Nanobody mutations at the surface of a lectin-like receptor

The target was killer cell lectin-like receptor subfamily F member 1 from Rhinatrema bivittatum, and the binder was a 123-residue nanobody. All structures and binding effects here are computed predictions, not measurements.

Target sequence: MNWLQHKGKCYYFSNNTKRSWSGSREDCAERDSQLLVIQDQEEKDFINSQTQRGHHWIGLRIPSPASSWTWVDGSPLNRKLFSMSSSTAGDQCMAVYMHSFDPDSCSNVYNWICQKEAGNM

Starting nanobody: QVQLVETGGGLVQAGGSLRLSCAASGSTLYIDSMGWFRQAPGKEREFVATITTRTGKPYYADSVKGRFTISRDNGKNMVYLQMHSLKPEDTAIYYCAADVLDPSNPYVSEYYWGQGTQVTVSS

Folding the sequences together gives this model.
Amino acid sequence: MNWLQHKGKCYYFSNNTKRSWSGSREDCAERDSQLLVIQDQEEKDFINSQTQRGHHWIGLRIPSPASSWTWVDGSPLNRKLFSMSSSTAGDQCMAVYMHSFDPDSCSNVYNWICQKEAGNM
Amino acid sequence: QVQLVETGGGLVQAGGSLRLSCAASGSTLYIDSMGWFRQAPGKEREFVATITTRTGKPYYADSVKGRFTISRDNGKNMVYLQMHSLKPEDTAIYYCAADVLDPSNPYVSEYYWGQGTQVTVSS
């Protein structure tokens, strides 16, 4: 179990286990947590430093071509932090790897990142 | 069990070029990604480049973009790092790394390292 505490949040990194995006979301829920929602540039830089070995699912999804990228907690995408086009593909999810944020089919299996408030540990 | 073997390191003058190769061997290899890290004396190991098997998309550290190119050999479990415009700060041991899926359980993987190959860039 690999929880890291950083600036008021705790992060779980799945190390050797990979799941689909929905399987990752379920795992986070079972840990009383949610898939990662990135809120500022400092957090984005921290996450990039922790994802050097492979793609990690985060809590960002676009369920259809008519939708927008939406975080799992319903919060809006900060366009100053993320510059992304609308997707013309179907159900896509977001993974992070080495300074890159890569949309991909939500059925692909990657590592993932859960988050929760440090006080809820 | 997976073995990674690097070749192609050596001594080169600044501005020169080298090509590193890494071969992965073992029974029934399901490689998710292969790539390169490096470690200079007194420093932590740092990411250089990686390439994924499914998409072939390359990823580079900012310090090597435009100078280094990673590529794969189709079906041979080999990865190459072509290095151009080498600088003294590129001097390091270069390690091949691979994220390898468990052939009996593709939801599990293990990360493997090679022994490393020395690259020395003289001024």

Numbering is sequential along each chain, without an antibody scheme. The target site combined strand residues Y97, S100, D102 and D104 with loop residues N16 to K18, Q52 to H55, M98, H99 and N108 to Y110. The nanobody's CDR2 met the strands, while CDR1 and CDR3 converged on target K18. Each variant was made from, and compared with, the best design so far, called the template. All mutations were in the nanobody.

1. Mutating K to R at position 57, P to T at 58 and V to G at 100 was predicted to impair recognition greatly. The variant could not be placed reliably on the target. Only K57, in CDR2, had made a steady contact, a salt bridge to target D102. Arginine kept the charge, so altered loop flexibility from the other mutations may have contributed.

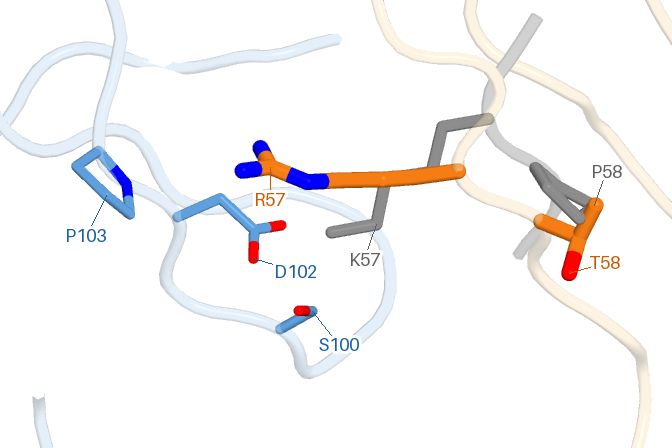
K to R at 57 and P to T at 58 near target S100, D102 and P103, with old side chains gray, new ones orange and target residues blue. Only one of the repeated predictions is pictured each time, with dashes for its possible hydrogen bonds; the description keeps to bonds found in a majority of the models.

2. With T to V at position 52 and Y to N at 59, both in CDR2, the modelled complex seemed far looser, with no dependable binding geometry. T52 had only grazed target H55, but Y59 had hydrogen-bonded to target H55 and D102 and lain against Y97 and S100. Asparagine was probably too short to span that surface.

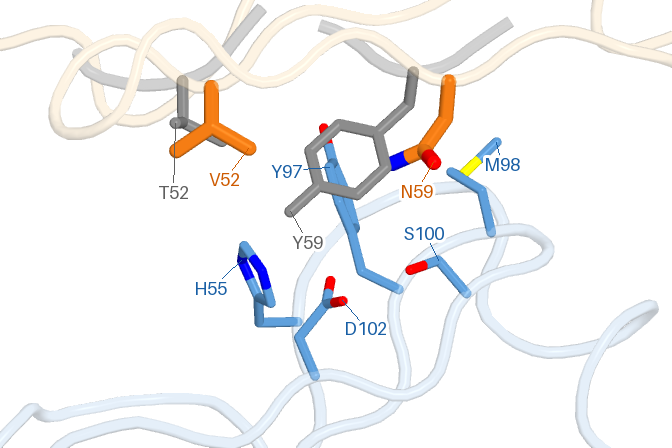
Y to N at 59 and T to V at 52, with target H55, Y97 and D102.

3. With K to Y at position 57 and Y to R at 107, predicted binding was greatly reduced and the pose uncertain. Tyrosine could not reproduce the salt bridge to target D102. In CDR3, arginine replaced a ring resting on target V109 and put positive charge near target K18.

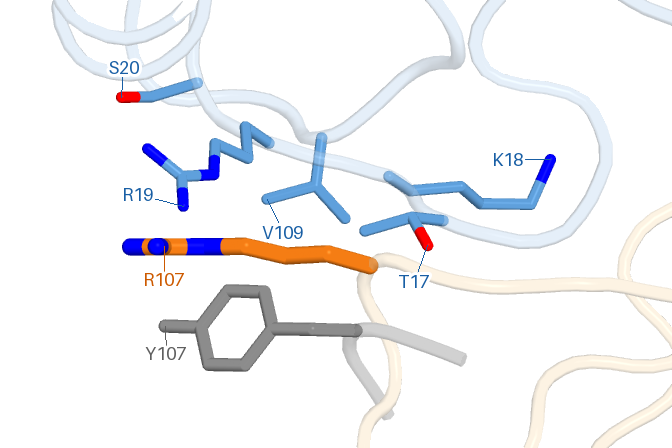
Y to R at 107, overlaid on the earlier pose, with target K18 and V109.

4. Changing S to D at position 33, T to N at 52 and P to R at 58 made predicted binding much weaker, leaving no trustworthy complex. S33, in CDR1, had only brushed target R53 and Y97, and the other two had contributed little or no contact, so lost contacts did not explain this.

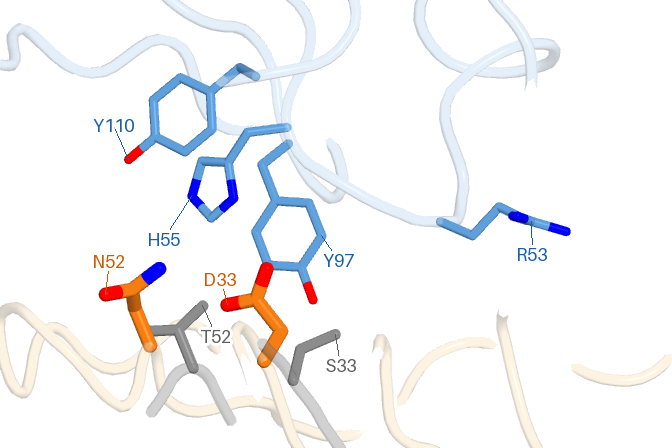
S to D at 33 and T to N at 52, with target R53, H55 and Y97.

5. The variant with D to P at position 32, T to S at 52 and Y to N at 111 was modelled as a badly compromised binder of uncertain orientation. It gave up the CDR1 salt bridge to target K18 and the CDR3 ring lying against target R53, either of which could have mattered.

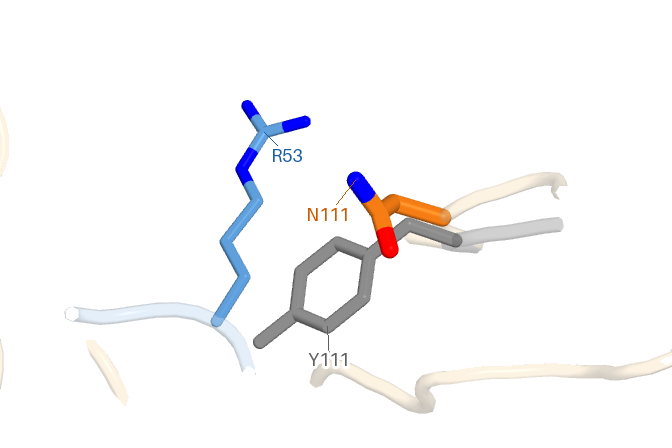
Y to N at 111, overlaid on the earlier pose, with target R53.

6. On mutating T to N at position 52 and Y to E at 59, predicted recognition deteriorated sharply and no convincing pose emerged. Glutamate removed the ring's broad contact and would have brought negative charge close to target D102.

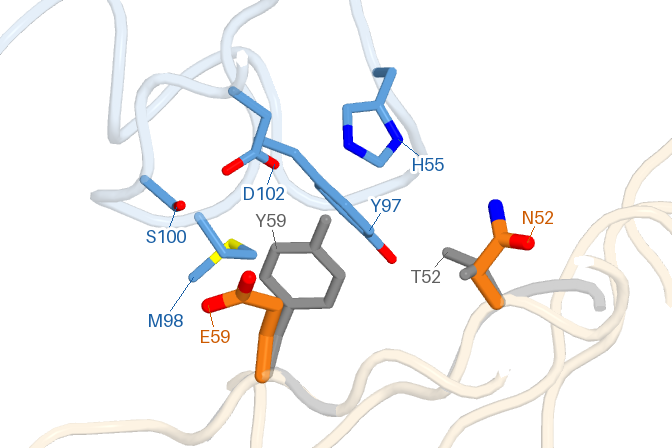
Y to E at 59 and T to N at 52, overlaid on the earlier pose, with target H55, Y97 and D102.

7. With T to M at position 52, L to F at 101 and S to A at 109, the computed complex seemed much looser and was poorly defined. In CDR3, L101 had leaned on target K18, and S109 had paired backbone to backbone with target N16. Alanine could in principle keep that bond, so crowding by the larger side chains was a possible cause.

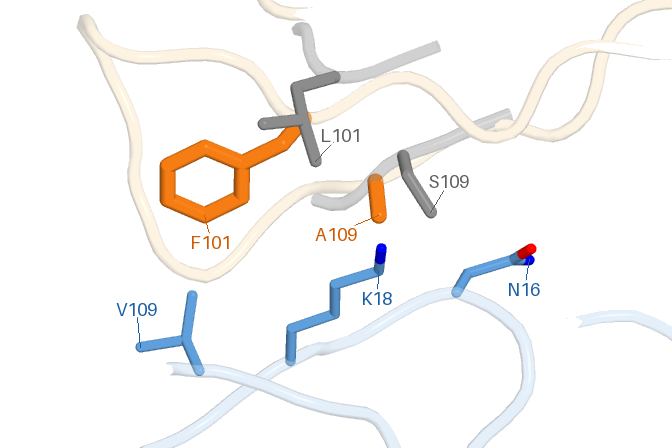
S to A at 109 and L to F at 101, with target N16, K18 and V109.

8. With T to W at position 53 and N to D at 105, predicted binding was reduced. Neither position touched the target steadily before or after. However, nanobody R54 lost its hydrogen bond to target Y110, perhaps because the neighbouring tryptophan disturbed CDR2.

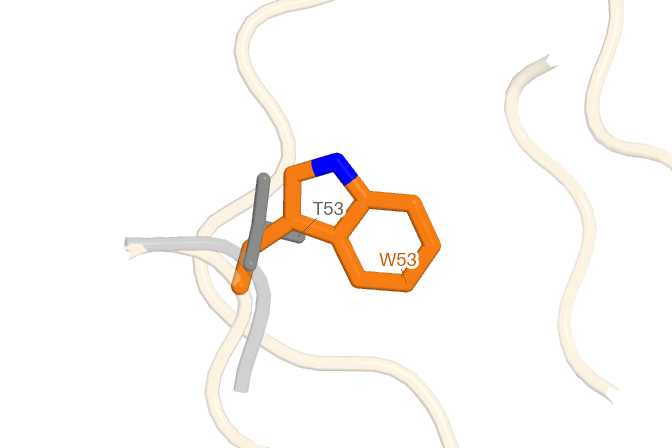
T to W at 53, with no target residue close enough to draw.

9. Changing S to Y at position 33, T to N at 52 and P to I at 106 made predicted binding stronger, and this became the template. Where serine had scarcely reached the target, Y33 lay against G54, H55 and Y97 and hydrogen-bonded to both the side chain and backbone of H55. Nanobody T50 stopped nestling against target Y97, while N52 and I106 remained peripheral. The tyrosine was the likeliest source of the gain, though it was not tested alone.

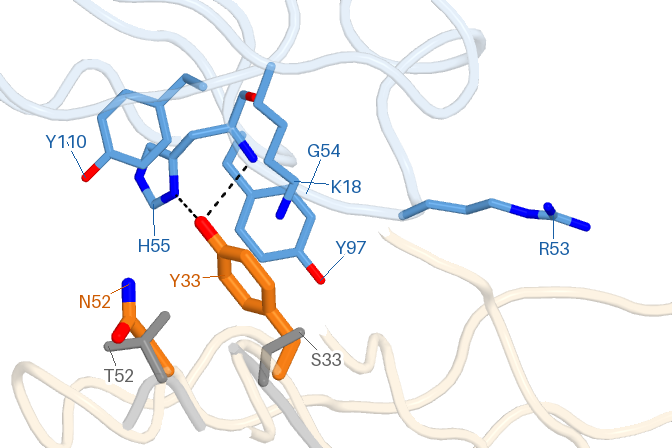
S to Y at 33 and T to N at 52, with target G54, H55 and Y97.

10. The variant with D to W at position 99 and Y to V at 111 was predicted to be a far poorer binder and could not be positioned with confidence. A bulky neutral ring replaced the CDR3 carboxylate paired with target K18, and valine offered much less surface to target R53.

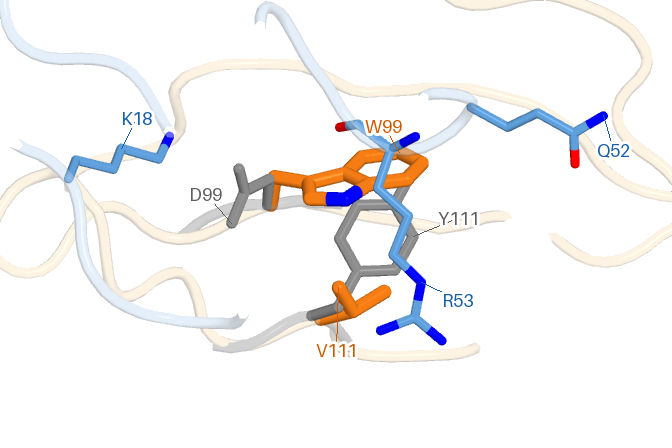
D to W at 99 and Y to V at 111, overlaid on the earlier pose, with target K18 and R53.

11. After mutating Y to D at position 59, D to S at 99 and Y to P at 111, computed recognition fell steeply, with no reliable pose. This removed the rings facing target H55 and R53, along with a salt bridge to target K18.

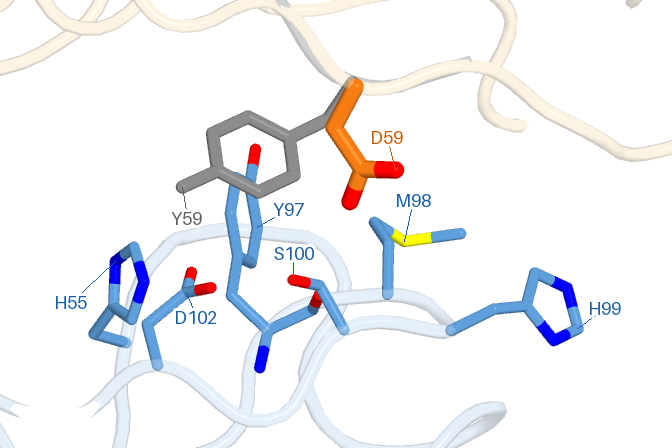
Y to D at 59, overlaid on the earlier pose, with target H55, Y97 and D102.

12. With K to S at position 57, D to E at 99 and V to H at 108, the predicted complex seemed far looser and its geometry doubtful. K57 had bonded to target S100 and D102, whereas V108 had only skimmed target N16. Glutamate preserved the charge facing target K18, so its extra length or the lost lysine may have been responsible.

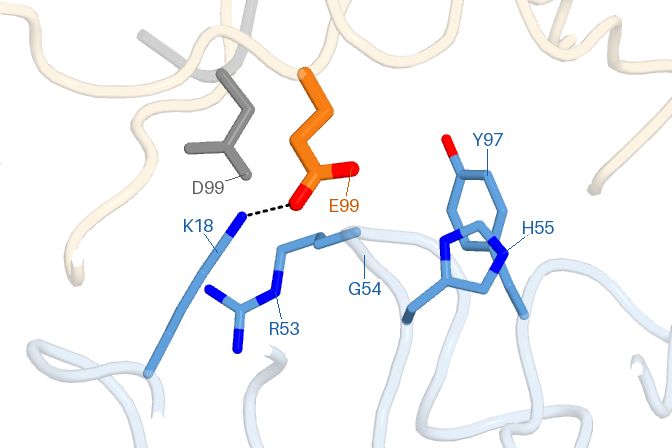
D to E at 99, with target K18, R53 and H55.

13. With D to Q at position 32, D to N at 99 and S to R at 109, expected binding was greatly reduced and the placement unreliable. The acids paired with target K18 became neutral amides, and the arginine added a charge likely to repel that lysine.

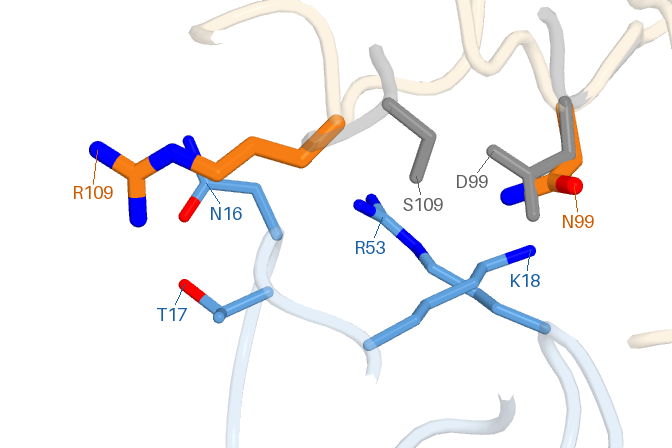
S to R at 109 and D to N at 99, overlaid on the earlier pose, with target N16, K18 and R53.

14. Changing N to L at position 52 and L to T at 101 made predicted binding much stronger, and this became the template. L52 lightly touched target Y110 as well as H55. T101 gave up leucine's contact with target K18, and nanobody S109 gained a hydrogen bond to that lysine. The smaller threonine may have let K18 settle among polar partners, but the two mutations were not separated.

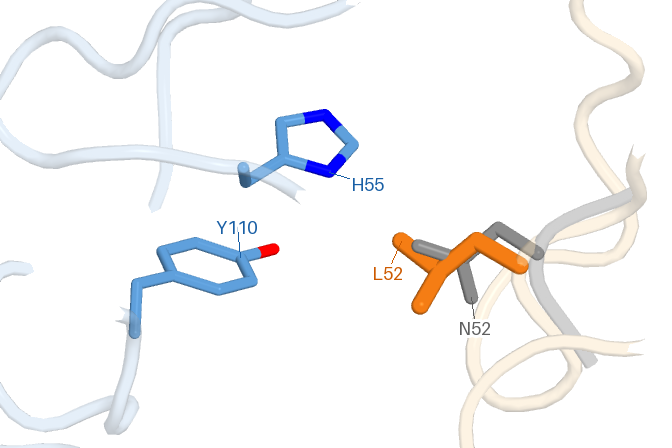
N to L at 52, with target H55 and Y110.

15. The variant with D to L at position 32, S to D at 109 and Y to L at 111 was modelled as a much weaker binder. L32 still touched target K18 but could not pair with its charge. L111 lost tyrosine's hydrogen bond to the backbone of target R53 and most of its contact there. D109 formed salt bridges with target K18 and R53, and nanobody Y59 gained contact with target M98, but these apparently did not compensate.

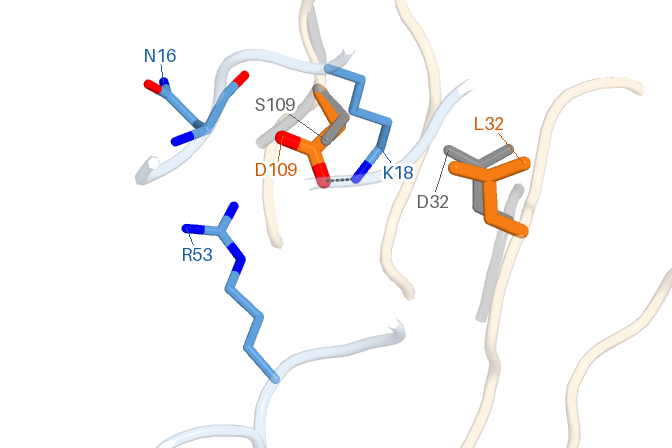
S to D at 109 and D to L at 32, with target N16, K18 and R53.

16. On mutating Y to F at position 59 and D to H at 99, predicted recognition worsened greatly, leaving the pose unresolved. Phenylalanine kept the ring but lacked the hydroxyl for bonding to target H55 and D102. The salt bridge from position 99 to target K18 was also forfeited, so the hydroxyl's own worth remained unclear.

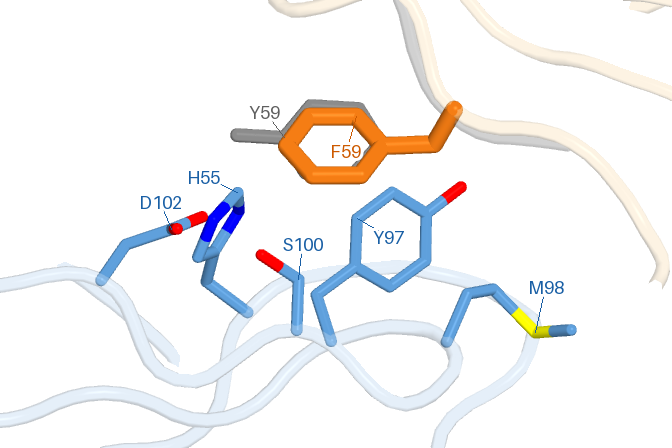
Y to F at 59, overlaid on the earlier pose, with target H55, Y97 and D102.

17. With T to E at position 50, R to F at 54 and Y to F at 107, the computed complex seemed far looser and had no credible arrangement. T50 had hydrogen-bonded to target Y97, and R54 had engaged target D104 and Y110. These CDR2 changes looked more disruptive than F107, which could in principle keep the backbone bond to target K18 and the contact with V109.

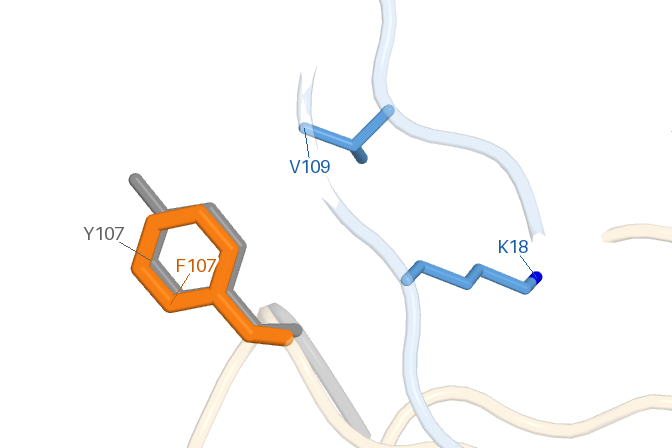
Y to F at 107, with target K18 and V109.

18. With L to N at position 52, P to T at 58 and T to L at 101, predicted binding was greatly reduced. N52 no longer reached target Y110, L101 returned to target K18, and nanobody S109 lost its hydrogen bond to that lysine. This mirrored variant 14 and supported its pair of mutations, although T58, which made no steady contact, may also have contributed.

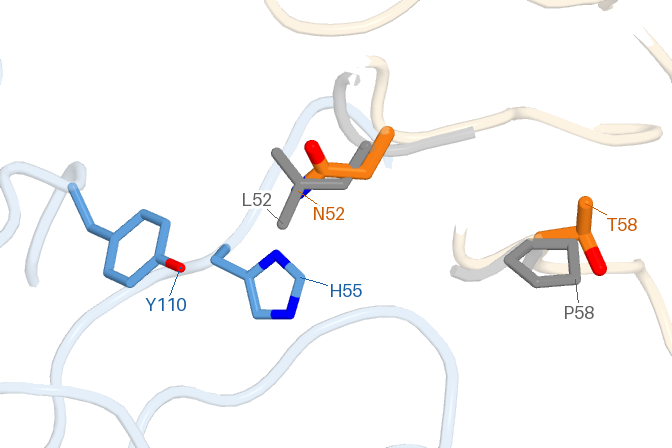
L to N at 52 and P to T at 58, with target H55 and Y110.

The best design was variant 14, which carried Y33, L52, T101 and I106. It was predicted to bind far better than the starting nanobody, with a confidently modelled interface.

Final nanobody: QVQLVETGGGLVQAGGSLRLSCAASGSTLYIDYMGWFRQAPGKEREFVATILTRTGKPYYADSVKGRFTISRDNGKNMVYLQMHSLKPEDTAIYYCAADVTDPSNIYVSEYYWGQGTQVTVSS

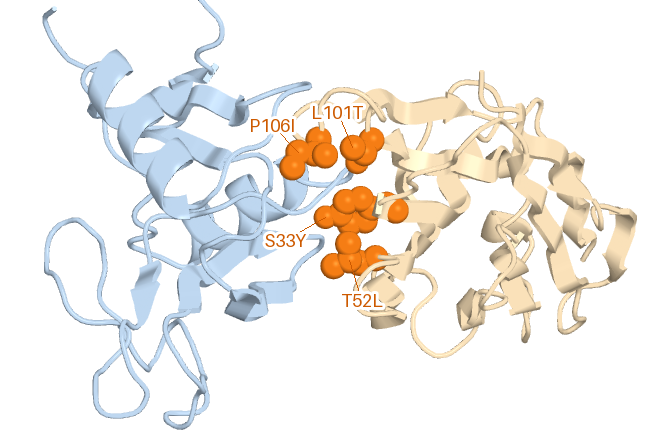
The final complex, with the target pale blue, the nanobody pale orange and side chains that differ from the start as orange spheres.

The predictions favored surrounding target K18 with polar partners: aspartates at nanobody positions 32 and 99 and a serine at 109, with the backbones of 107 and 109 bonding to target K18 and N16. Target D102 and D104 were matched by positive side chains, K57 and R54. Around target H55 and Y97, tyrosines at 33 and 59 supplied both ring contact and hydrogen bonds, supported by T50. Nanobody Y111 covered target R53, Y107 rested on target V109, and framework F47 met target Q52 and M98. Leucine at 52 was favored together with the small, polar threonine at 101.

The predictions argued against removing those charges, shrinking the interface tyrosines, or introducing like charges beside target K18 or D102. Variants that replaced nanobody P58 also fared badly. Because every variant combined mutations, these preferences are inferences about the set, and no single substitution was shown to be decisive.